Engineer: The site is a set of loops where acidic side chains lie among polar groups and aromatic rings, so an antibody has to cover it without stranding charges away from water. The target is a bacterial Cupin 2 conserved barrel domain-containing protein, possibly just one domain of it.

Target sequence: MKIYRAKEAILQPREGYQLGILAEVQLSQDVSSVGFFRPQIPPRGKVGGHYHEEVVEFMFFPKKARIRCGSEIFDVAEGDIAVFHPGELHEVMAGDEGISPLVVKLPNNPKDKKAP

Starting antibody Fv: VH: DVQLQESGPSLVKPSQTLSLTCSVTGDSVSGDKWSWIRKFPGNRLEYMGYVRKNGNAVYNPSLKSRISITRDTSKNQYYLDLNSVTTEDTATYYCANYSSEYWGQGTLVTVSA VL: DIVLTQSPATLSVTPGNSVSLSCRASQSVYAALHWYQQKSHESPRLLIKFVFIKESGIPSRFSGSGSGTDFTLSINSVETEDFGMYFCQQSYNLIKTFGGGTKLEIK

Predicted structure:
């Protein structure tokens, strides 16, 4: 698992705007599709732990939350991106306001959601 | 239950093409990705490549100029062709699904004059 | 290529004792590491996928641990049916690689 922190983005000036580079992720999986999801996690709710056998899961956090990967818990802040690789058991835990992260799955394979 | 069975010659002459068939039962060949793996004398395993659900293949770069993996969905089979073999290609050849949960029993192919 | 180095090459054990088999990757494979058993004249058998997940029918005495580059297969109270070759394999890359194996033999 890797967390890309919004506050650590590399800022590059461009004509008329500024580019923030958060991450460049190399993919080693077969990617024939992409899925975009917006889970609605209620206040103090969570998405139960699961892993994927082939899917790489990217998660953008529009507000702070906590995530679990294996036995470890991590704080994430607004704008952070977490990347979950195949085999990594992960869970998302909302704070007092709930959260709707943007989830991107590569490839899009709904059957590739495994319980431990 | 998914079952895989290798078939083909047990003896191939140097410079010829080694051709093997994997027959799949209990699943559709179009519904998964399917691999060829070989085991050399001395217990070294080599992943040779796989065929995708769309029929395109991915090959080990060490074999790329010599290897072809194809399938026939109407026969529920997939195939290995290895060109220009040498005695160094002597191995037990296995078919397996991509997750390697299911394996064939293996077939020993000897490359000898 | 991701190189997997297994140690020891041979492990002699008296039935009833416990053992640990090591697999080290040349770069991080995250959790994409798997363990296989191969007995004489048999096909490889997937024991553990993704470091920790035992396949159906695998005895509870088998367990996996590790992450990134260092991984261990543990066998508690080895039984006579456990003797044979053990391989690790990474699936982080499209072209998977295997370790050189550890031979588990009776002593």
């Amino acid at each position: 698992m890797k967390i890309y922190r919004a506050k650590e983005a590399i800022l590059q000036p461009r004509e008329g705007y500024q580019l923030g580079i958060l991450a460049e992720v190399q993919l080693s999986q077969d990617v024939s599709s992409v899925g975009f999801f917006r889970p609605q996690i209620p206040p103090r709710g969570k998405v139960g732990g699961h892993y994927h056998e082939e899917v790489v899961e990217f998660m953008f956090f529009p507000k702070k939350a906590r995530i679990r990967c294996g036995s470890e818990i991590f704080d994430v802040a607004e704008g952070d991106i977490a990347v979950f690789h195949p085999g990594e058991l992960h869970e998302v835990m909302a704070g007092d306001e709930g959260i709707s992260p943007l989830v991107v799955k590569l490839p899009n394979n709904p059957k590739d959601k495994k319980a431990p | 239950d998914v079952q895989l069975q290798e078939s083909g010659p047990s003896l191939v002459k140097p410079s010829q093409t080694l051709s093997l068939t994997c027959s799949v039962t209990g699943d559709s060949v179009s519904g998964d990705k399917w691999s060829w793996i070989r085991k050399f004398p001395g217990n070294r395993l080599e992943y040779m490549g796989y065929v995708r659900k769309n029929g395109n293949a991915v090959y080990n770069p060490s074999l790329k100029s010599r290897i072809s993996i194809t399938r026939d969905t109407s026969k529920n089979q997939y195939y290995l062709d290895l060109n220009s073999v040498t005695t160094e290609d002597t191995a037990t050849y296995y078919c397996a699904n991509y997750s390697s949960e299911y394996w064939g029993q293996g077939t020993l192919v000897t490359v000898s004059a | 290529d991701i190189v997997l180095t297994q140690s020891p090459a041979t492990l002699s054990v008296t039935p009833g004792n416990s053992v640990s088999l090591s697999c080290r990757a040349s770069q991080s494979v995250y959790a994409a590491l798997h363990w296989y058993q191969q007995k004489s004249h048999e096909s490889p058998r997937l024991l553990i996928k993704f470091v920790f997940i035992k396949e159906s029918g695998i005895p509870s005495r088998f367990s996996g641990s590790g992450s990134g580059t260092d991984f261990t297969l543990s066998i508690n109270s080895v039984e006579t049916e456990d003797f044979g070759m053990y391989f690790c394999q990474q699936s982080y890359n499209l072209i998977k690689t295997f370790g050189g194996g550890t031979k588990l033999e009776i002593k």

What is the evidence here?

Analyst: Every structure and effect comes from a prediction model's assessment of the interface, and none is measured. Numbering runs sequentially along each chain, without an antibody numbering scheme.

Engineer: What does light-chain Phe50 to Thr do in CDR-L2?

Analyst: It is expected to hurt badly. The phenylalanine lies against target Glu53, Pro86 and Gly87, and with threonine the model cannot place the antibody reliably. A broad ring probably covers the proline and exposed glycine backbone in a way a small polar group cannot.

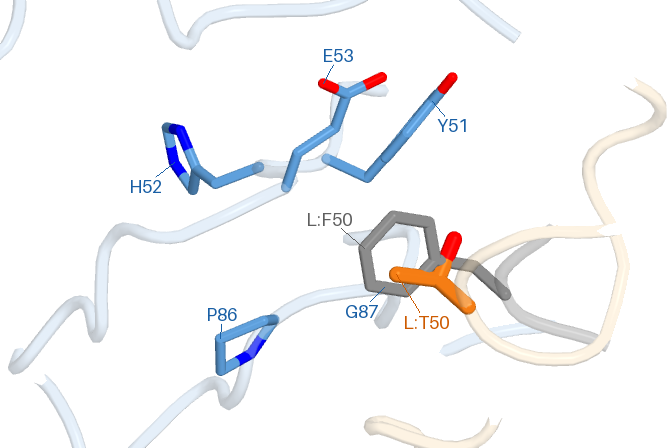
Light-chain Phe50 to Thr near target Tyr51, His52, Glu53, Pro86 and Gly87, with the old side chain gray, the new one orange and target residues blue. Throughout, dashed lines are the polar contacts of just the one model drawn; the text counts only contacts that most of the models share.

Engineer: And heavy-chain Arg52 to Lys, in CDR-H2?

Analyst: That is predicted to be neutral. Lysine keeps both the packing and the salt bridge with target Asp30, though heavy-chain Tyr50 loses its hydrogen bond to that aspartate. The starting design remains the baseline.

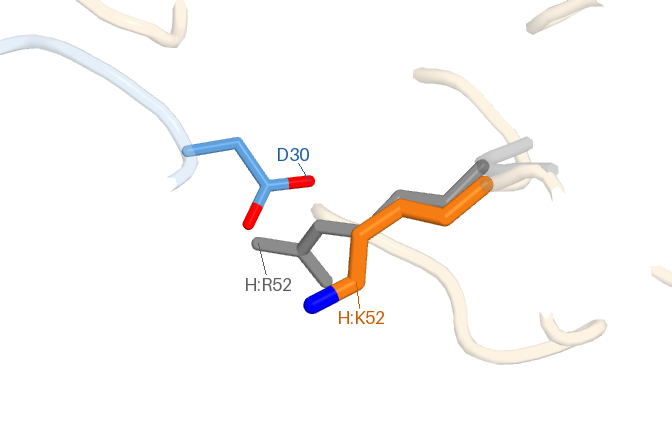
Heavy-chain Arg52 to Lys beside target Asp30.

Engineer: How about light-chain Tyr92 to Phe, in CDR-L3?

Analyst: Predicted affinity holds steady. The hydrogen bond to target Ser28 involves backbone and survives the swap, so the hydroxyl seems dispensable.

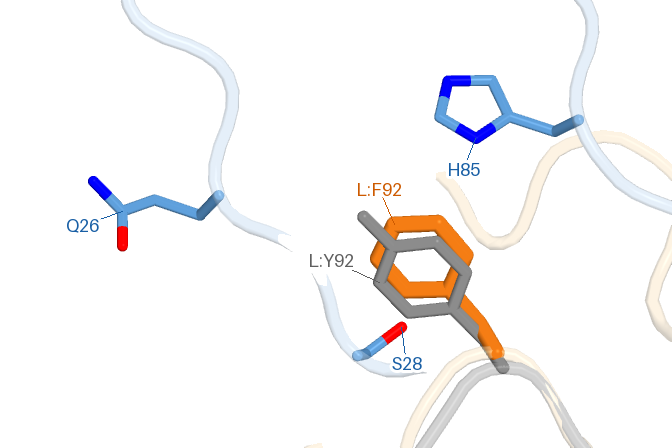
Light-chain Tyr92 to Phe with target Gln26, Ser28 and His85.

Engineer: What happens with light-chain Lys49 to Ser, in the framework?

Analyst: Predicted affinity falls sharply. The lysine forms a salt bridge with target Glu53, and the serine variant has no dependable docked arrangement. Short and uncharged, serine presumably leaves that carboxylate without its partner.

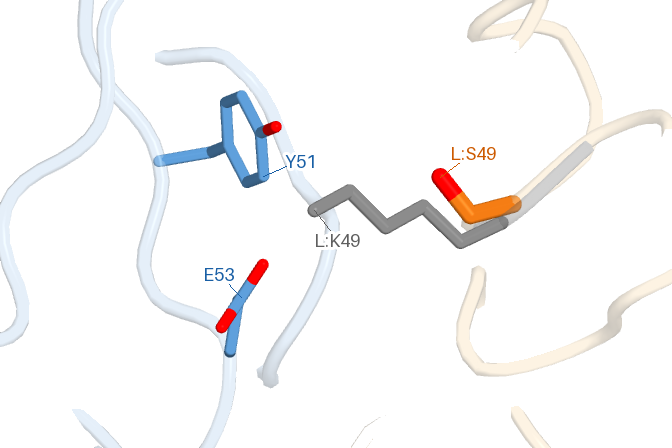
Light-chain Lys49 to Ser near target Tyr51 and Glu53.

Engineer: And light-chain Ala32 to Val, in CDR-L1?

Analyst: It is expected neither to help nor to hurt. Alanine only grazes target Pro86 and valine rests against it, but the added contact brings no evident gain.

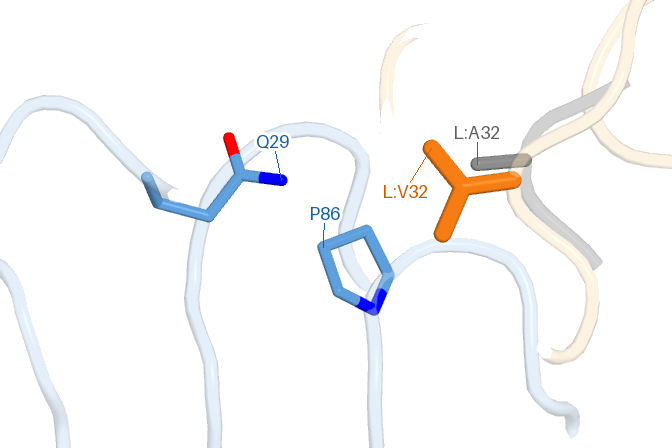
Light-chain Ala32 to Val with target Gln29 and Pro86.

Engineer: What about light-chain Ile53 to Arg, in CDR-L2?

Analyst: This mutation is predicted to improve binding, and it enters the baseline. Both side chains pack against target Tyr51, so the contacts alone don't explain the gain. Arginine's flat, charged tip may suit an aromatic ring or the generally acidic surroundings.

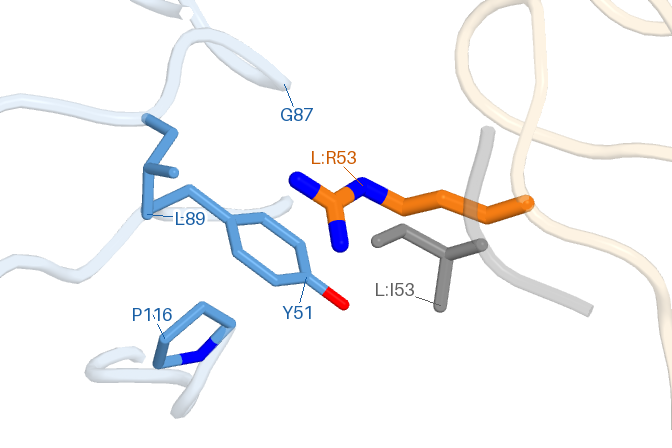
Light-chain Ile53 to Arg with target Tyr51, Gly87, Leu89 and Pro116.

Engineer: On that baseline, how does light-chain Phe50 to Val fare?

Analyst: It is predicted to be strongly deleterious. The ring's contacts with target Glu53, Pro86 and Gly87 give way to an uncertain placement of the antibody. Since nonpolar valine does poorly just as threonine does, the position likely needs phenylalanine's size or flat shape.

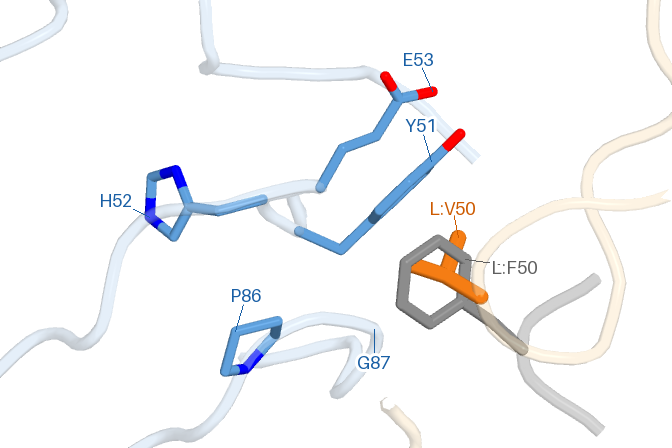
Light-chain Phe50 to Val near target Tyr51, His52, Glu53, Pro86 and Gly87.

Engineer: And light-chain Leu94 to Arg, in CDR-L3?

Analyst: Predicted affinity rises, so the baseline now carries light-chain Arg53 and Arg94. Arginine keeps the backbone-to-backbone hydrogen bond with target Ser28 and the packing on Gln29 and Asp30, while no longer packing on Ser28. Heavy-chain Tyr50 takes over from heavy-chain Arg52 in packing against Asp30. No new salt bridge appears, but positive charge near the aspartate may be favorable anyway.

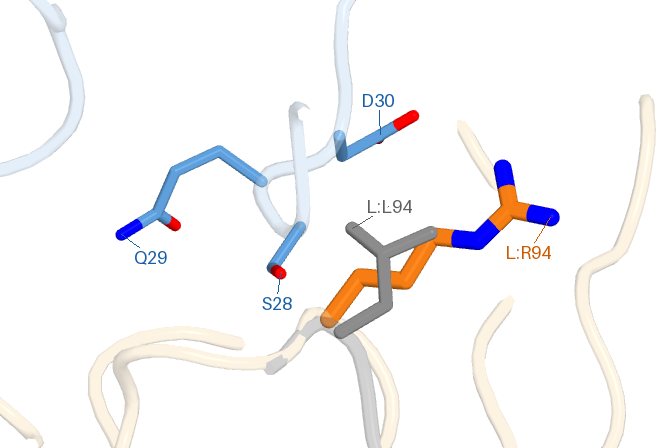
Light-chain Leu94 to Arg with target Ser28, Gln29 and Asp30.

Engineer: What does light-chain Ala31 to Leu do in CDR-L1?

Analyst: The trial is predicted to be neutral. Leucine extends alanine's contact with target Gly87 to Glu88 as well. There seems to be room for it, but little reward for setting a hydrocarbon beside a glutamate.

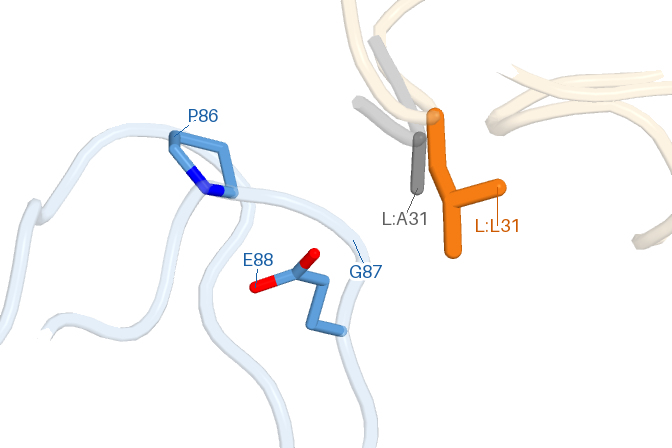
Light-chain Ala31 to Leu near target Pro86, Gly87 and Glu88.

Engineer: How about heavy-chain Tyr50 to Asn, in CDR-H2?

Analyst: That is predicted to impair binding. Tyrosine both hydrogen-bonds to target Asp30 and packs on it, whereas asparagine makes no lasting contact with the target. Its amide can donate hydrogen bonds but probably cannot reach, so tyrosine stays.

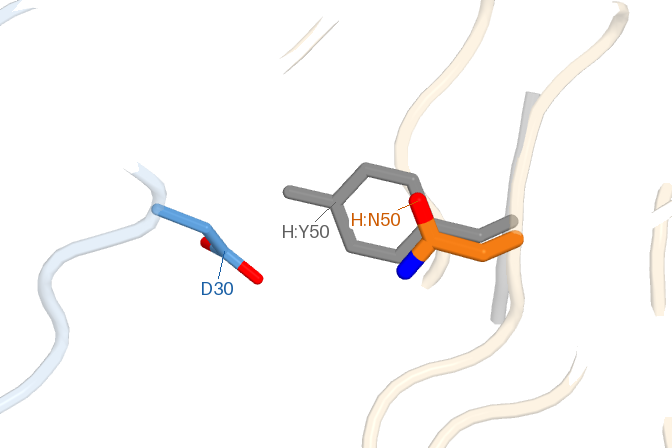
Heavy-chain Tyr50 to Asn beside target Asp30.

Engineer: And light-chain Tyr30 to Phe, in CDR-L1?

Analyst: Predicted affinity is about the same. Either ring rests on target His85, which suggests that the hydroxyl contributes little.

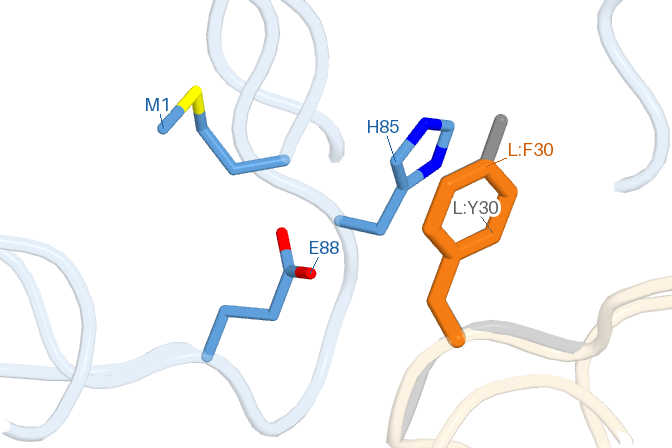
Light-chain Tyr30 to Phe with target Met1, His85 and Glu88.

Engineer: What does light-chain Tyr92 to Phe do with the two arginines in place?

Analyst: Again it is predicted to be neutral. Here tyrosine packs on target Ser28, while phenylalanine makes a backbone hydrogen bond to Ser28 and leans on target His85. The two arrangements appear equivalent, and the baseline keeps tyrosine.

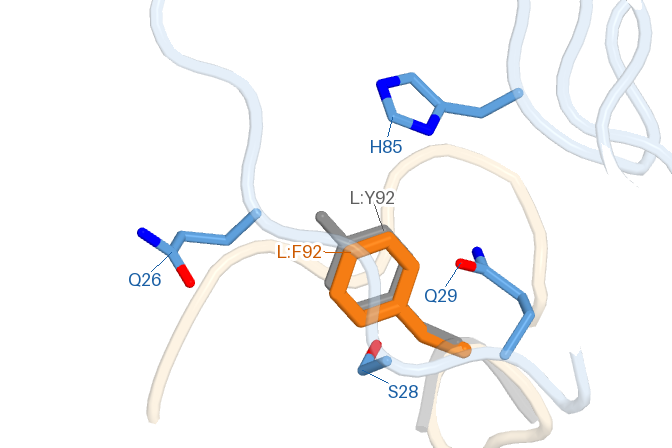
Light-chain Tyr92 to Phe with target Gln26, Ser28, Gln29 and His85.

Engineer: What about light-chain Arg53 to Tyr?

Analyst: It is expected to hurt. Tyrosine keeps the contact with target Tyr51 and adds Pro116, and light-chain Tyr92 gains a backbone hydrogen bond to target Ser28, so lost contacts are not the explanation. Arginine outdoes both isoleucine and tyrosine here, which points to its charge or flexible reach.

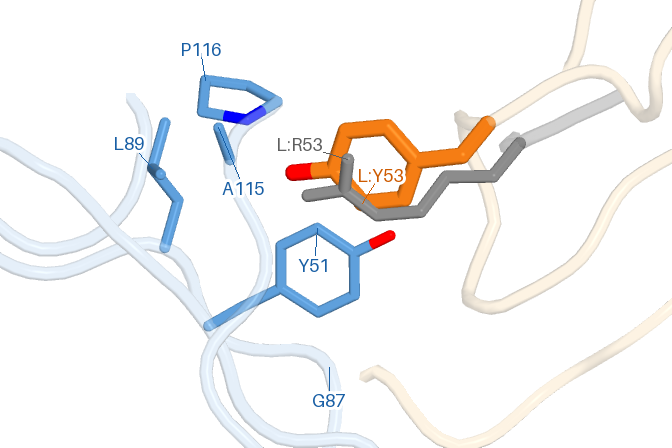
Light-chain Arg53 to Tyr with target Tyr51, Gly87, Leu89, Ala115 and Pro116.

Engineer: And light-chain Lys54 to Arg, next door in CDR-L2?

Analyst: No real change in binding is predicted. The charge is conserved, and neither side chain stays in touch with the target.

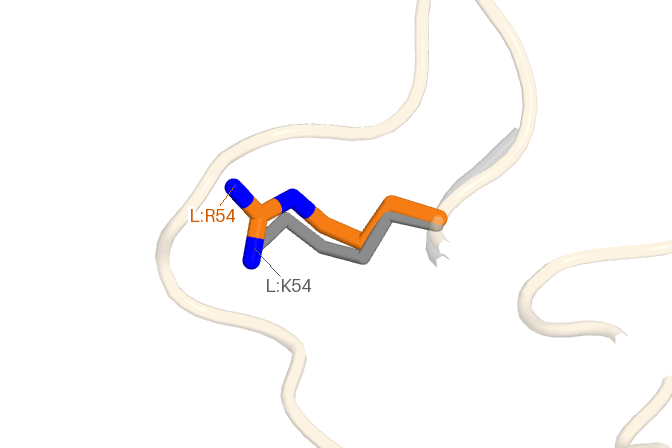
Light-chain Lys54 to Arg, with no target residue close enough to be drawn.

Engineer: How does heavy-chain Arg52 to Leu fare?

Analyst: It too is predicted to be neutral. Leucine trades the salt bridge with target Asp30 for simple packing, while light-chain Arg94 forms its own bridge to that aspartate and may compensate. At target Ser28, light-chain Tyr92 switches from packing to a backbone hydrogen bond, and light-chain Asn93 loses its hydrogen bond. The baseline is unchanged.

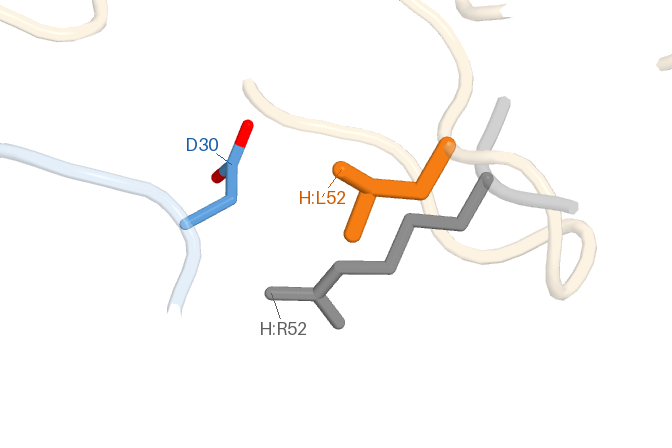
Heavy-chain Arg52 to Leu beside target Asp30.

Engineer: What happens with light-chain Arg94 to Asn?

Analyst: Predicted affinity falls. Asparagine keeps the backbone bond to target Ser28 and the packing on Gln29 and Asp30, and even adds a hydrogen bond to Asp30. But that aspartate loses its salt bridge with heavy-chain Lys33 and its packing with heavy-chain Tyr50, and light-chain Tyr92 replaces Asn93 in bonding to Ser28. With leucine also trailing arginine, a long, positive side chain seems to suit this position.

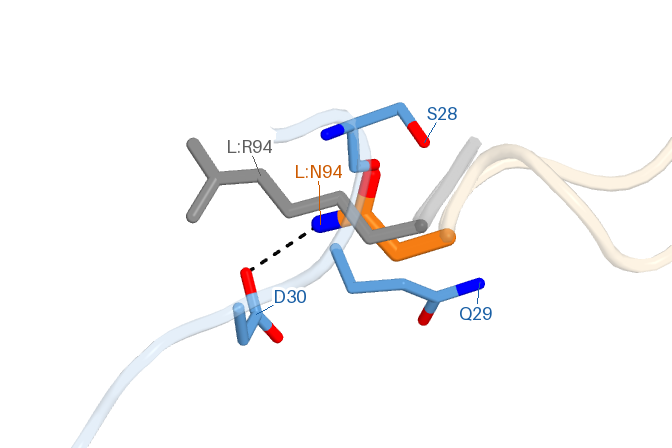
Light-chain Arg94 to Asn with target Ser28, Gln29 and Asp30.

Engineer: And light-chain Asn93 to Glu, in CDR-L3?

Analyst: It is expected to make little difference. Asparagine packs on target Ser28 and hydrogen-bonds to it, while glutamate merely brushes Ser28 and Gln29. Light-chain Tyr92 gains a backbone hydrogen bond to Ser28 and light-chain Arg94 a salt bridge to target Asp30, perhaps offsetting the loss.

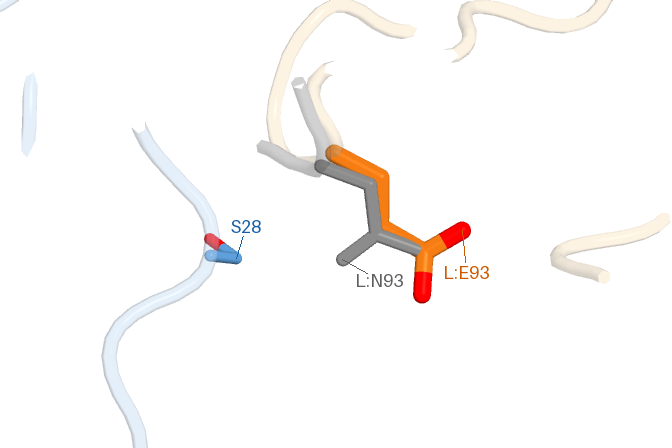
Light-chain Asn93 to Glu beside target Ser28.

Engineer: What does heavy-chain Ser99 to Lys do in CDR-H3?

Analyst: It is predicted to be beneficial and joins the baseline. Serine has no persistent target contact, whereas lysine forms salt bridges with target Glu53 and Glu54 and packs on Glu54, as heavy-chain Tyr98 now does too. Light-chain Tyr92 again replaces Asn93 in bonding to target Ser28. The new bridges probably outweigh two like-charge approaches: the lysine near target Lys114, and heavy-chain Glu101 near target Glu53.

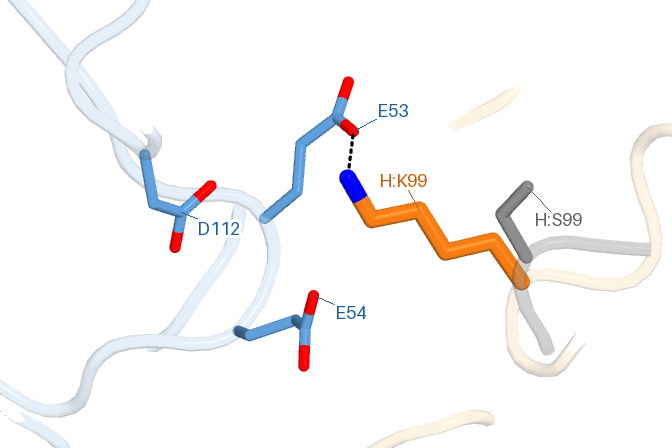
Heavy-chain Ser99 to Lys with target Glu53, Glu54 and Asp112.

Engineer: Which design comes out best overall?

Analyst: The one combining light-chain Ile53 to Arg, light-chain Leu94 to Arg and heavy-chain Ser99 to Lys. Its predicted binding is far better than that of the starting design, and the interface is modelled with confidence.

Final design: VH: DVQLQESGPSLVKPSQTLSLTCSVTGDSVSGDKWSWIRKFPGNRLEYMGYVRKNGNAVYNPSLKSRISITRDTSKNQYYLDLNSVTTEDTATYYCANYKSEYWGQGTLVTVSA VL: DIVLTQSPATLSVTPGNSVSLSCRASQSVYAALHWYQQKSHESPRLLIKFVFRKESGIPSRFSGSGSGTDFTLSINSVETEDFGMYFCQQSYNRIKTFGGGTKLEIK

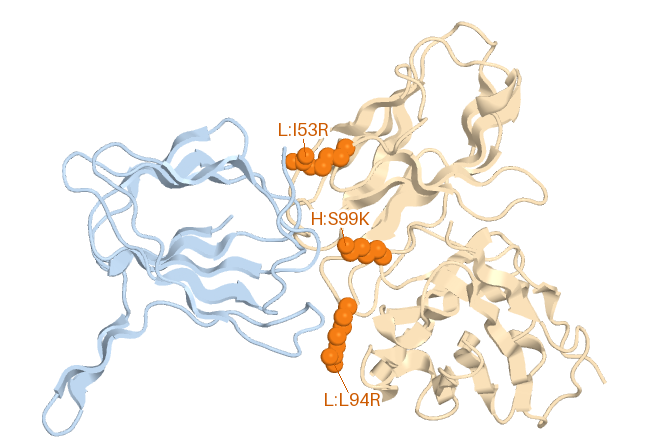
The whole final complex, with the target pale blue, the antibody pale orange and side chains that differ from the start as orange spheres.

Engineer: So what does this target want from a binder?

Analyst: The predictions favor long, positive side chains around its acidic loops. Light-chain Lys49 and heavy-chain Lys99 pair with target Glu53, while heavy-chain Lys99 and Lys33 pair with target Glu54. Lys33, though never varied, also bridges to target Asp30. Arginine is preferred at light-chain 94, beside Asp30, and at light-chain 53, against target Tyr51.

They also favor two aromatic residues: light-chain Phe50 over target Pro86 and Gly87, and heavy-chain Tyr50 reaching Asp30. Heavy-chain 52 and light-chain 30, 31, 32, 54, 92 and 93 tolerate the substitutions tried without gaining from them.

The changes to avoid are shrinking either aromatic residue, removing the light-chain Lys49 charge, or giving up the arginines at light-chain 53 and 94 for uncharged residues, even ones that add a contact.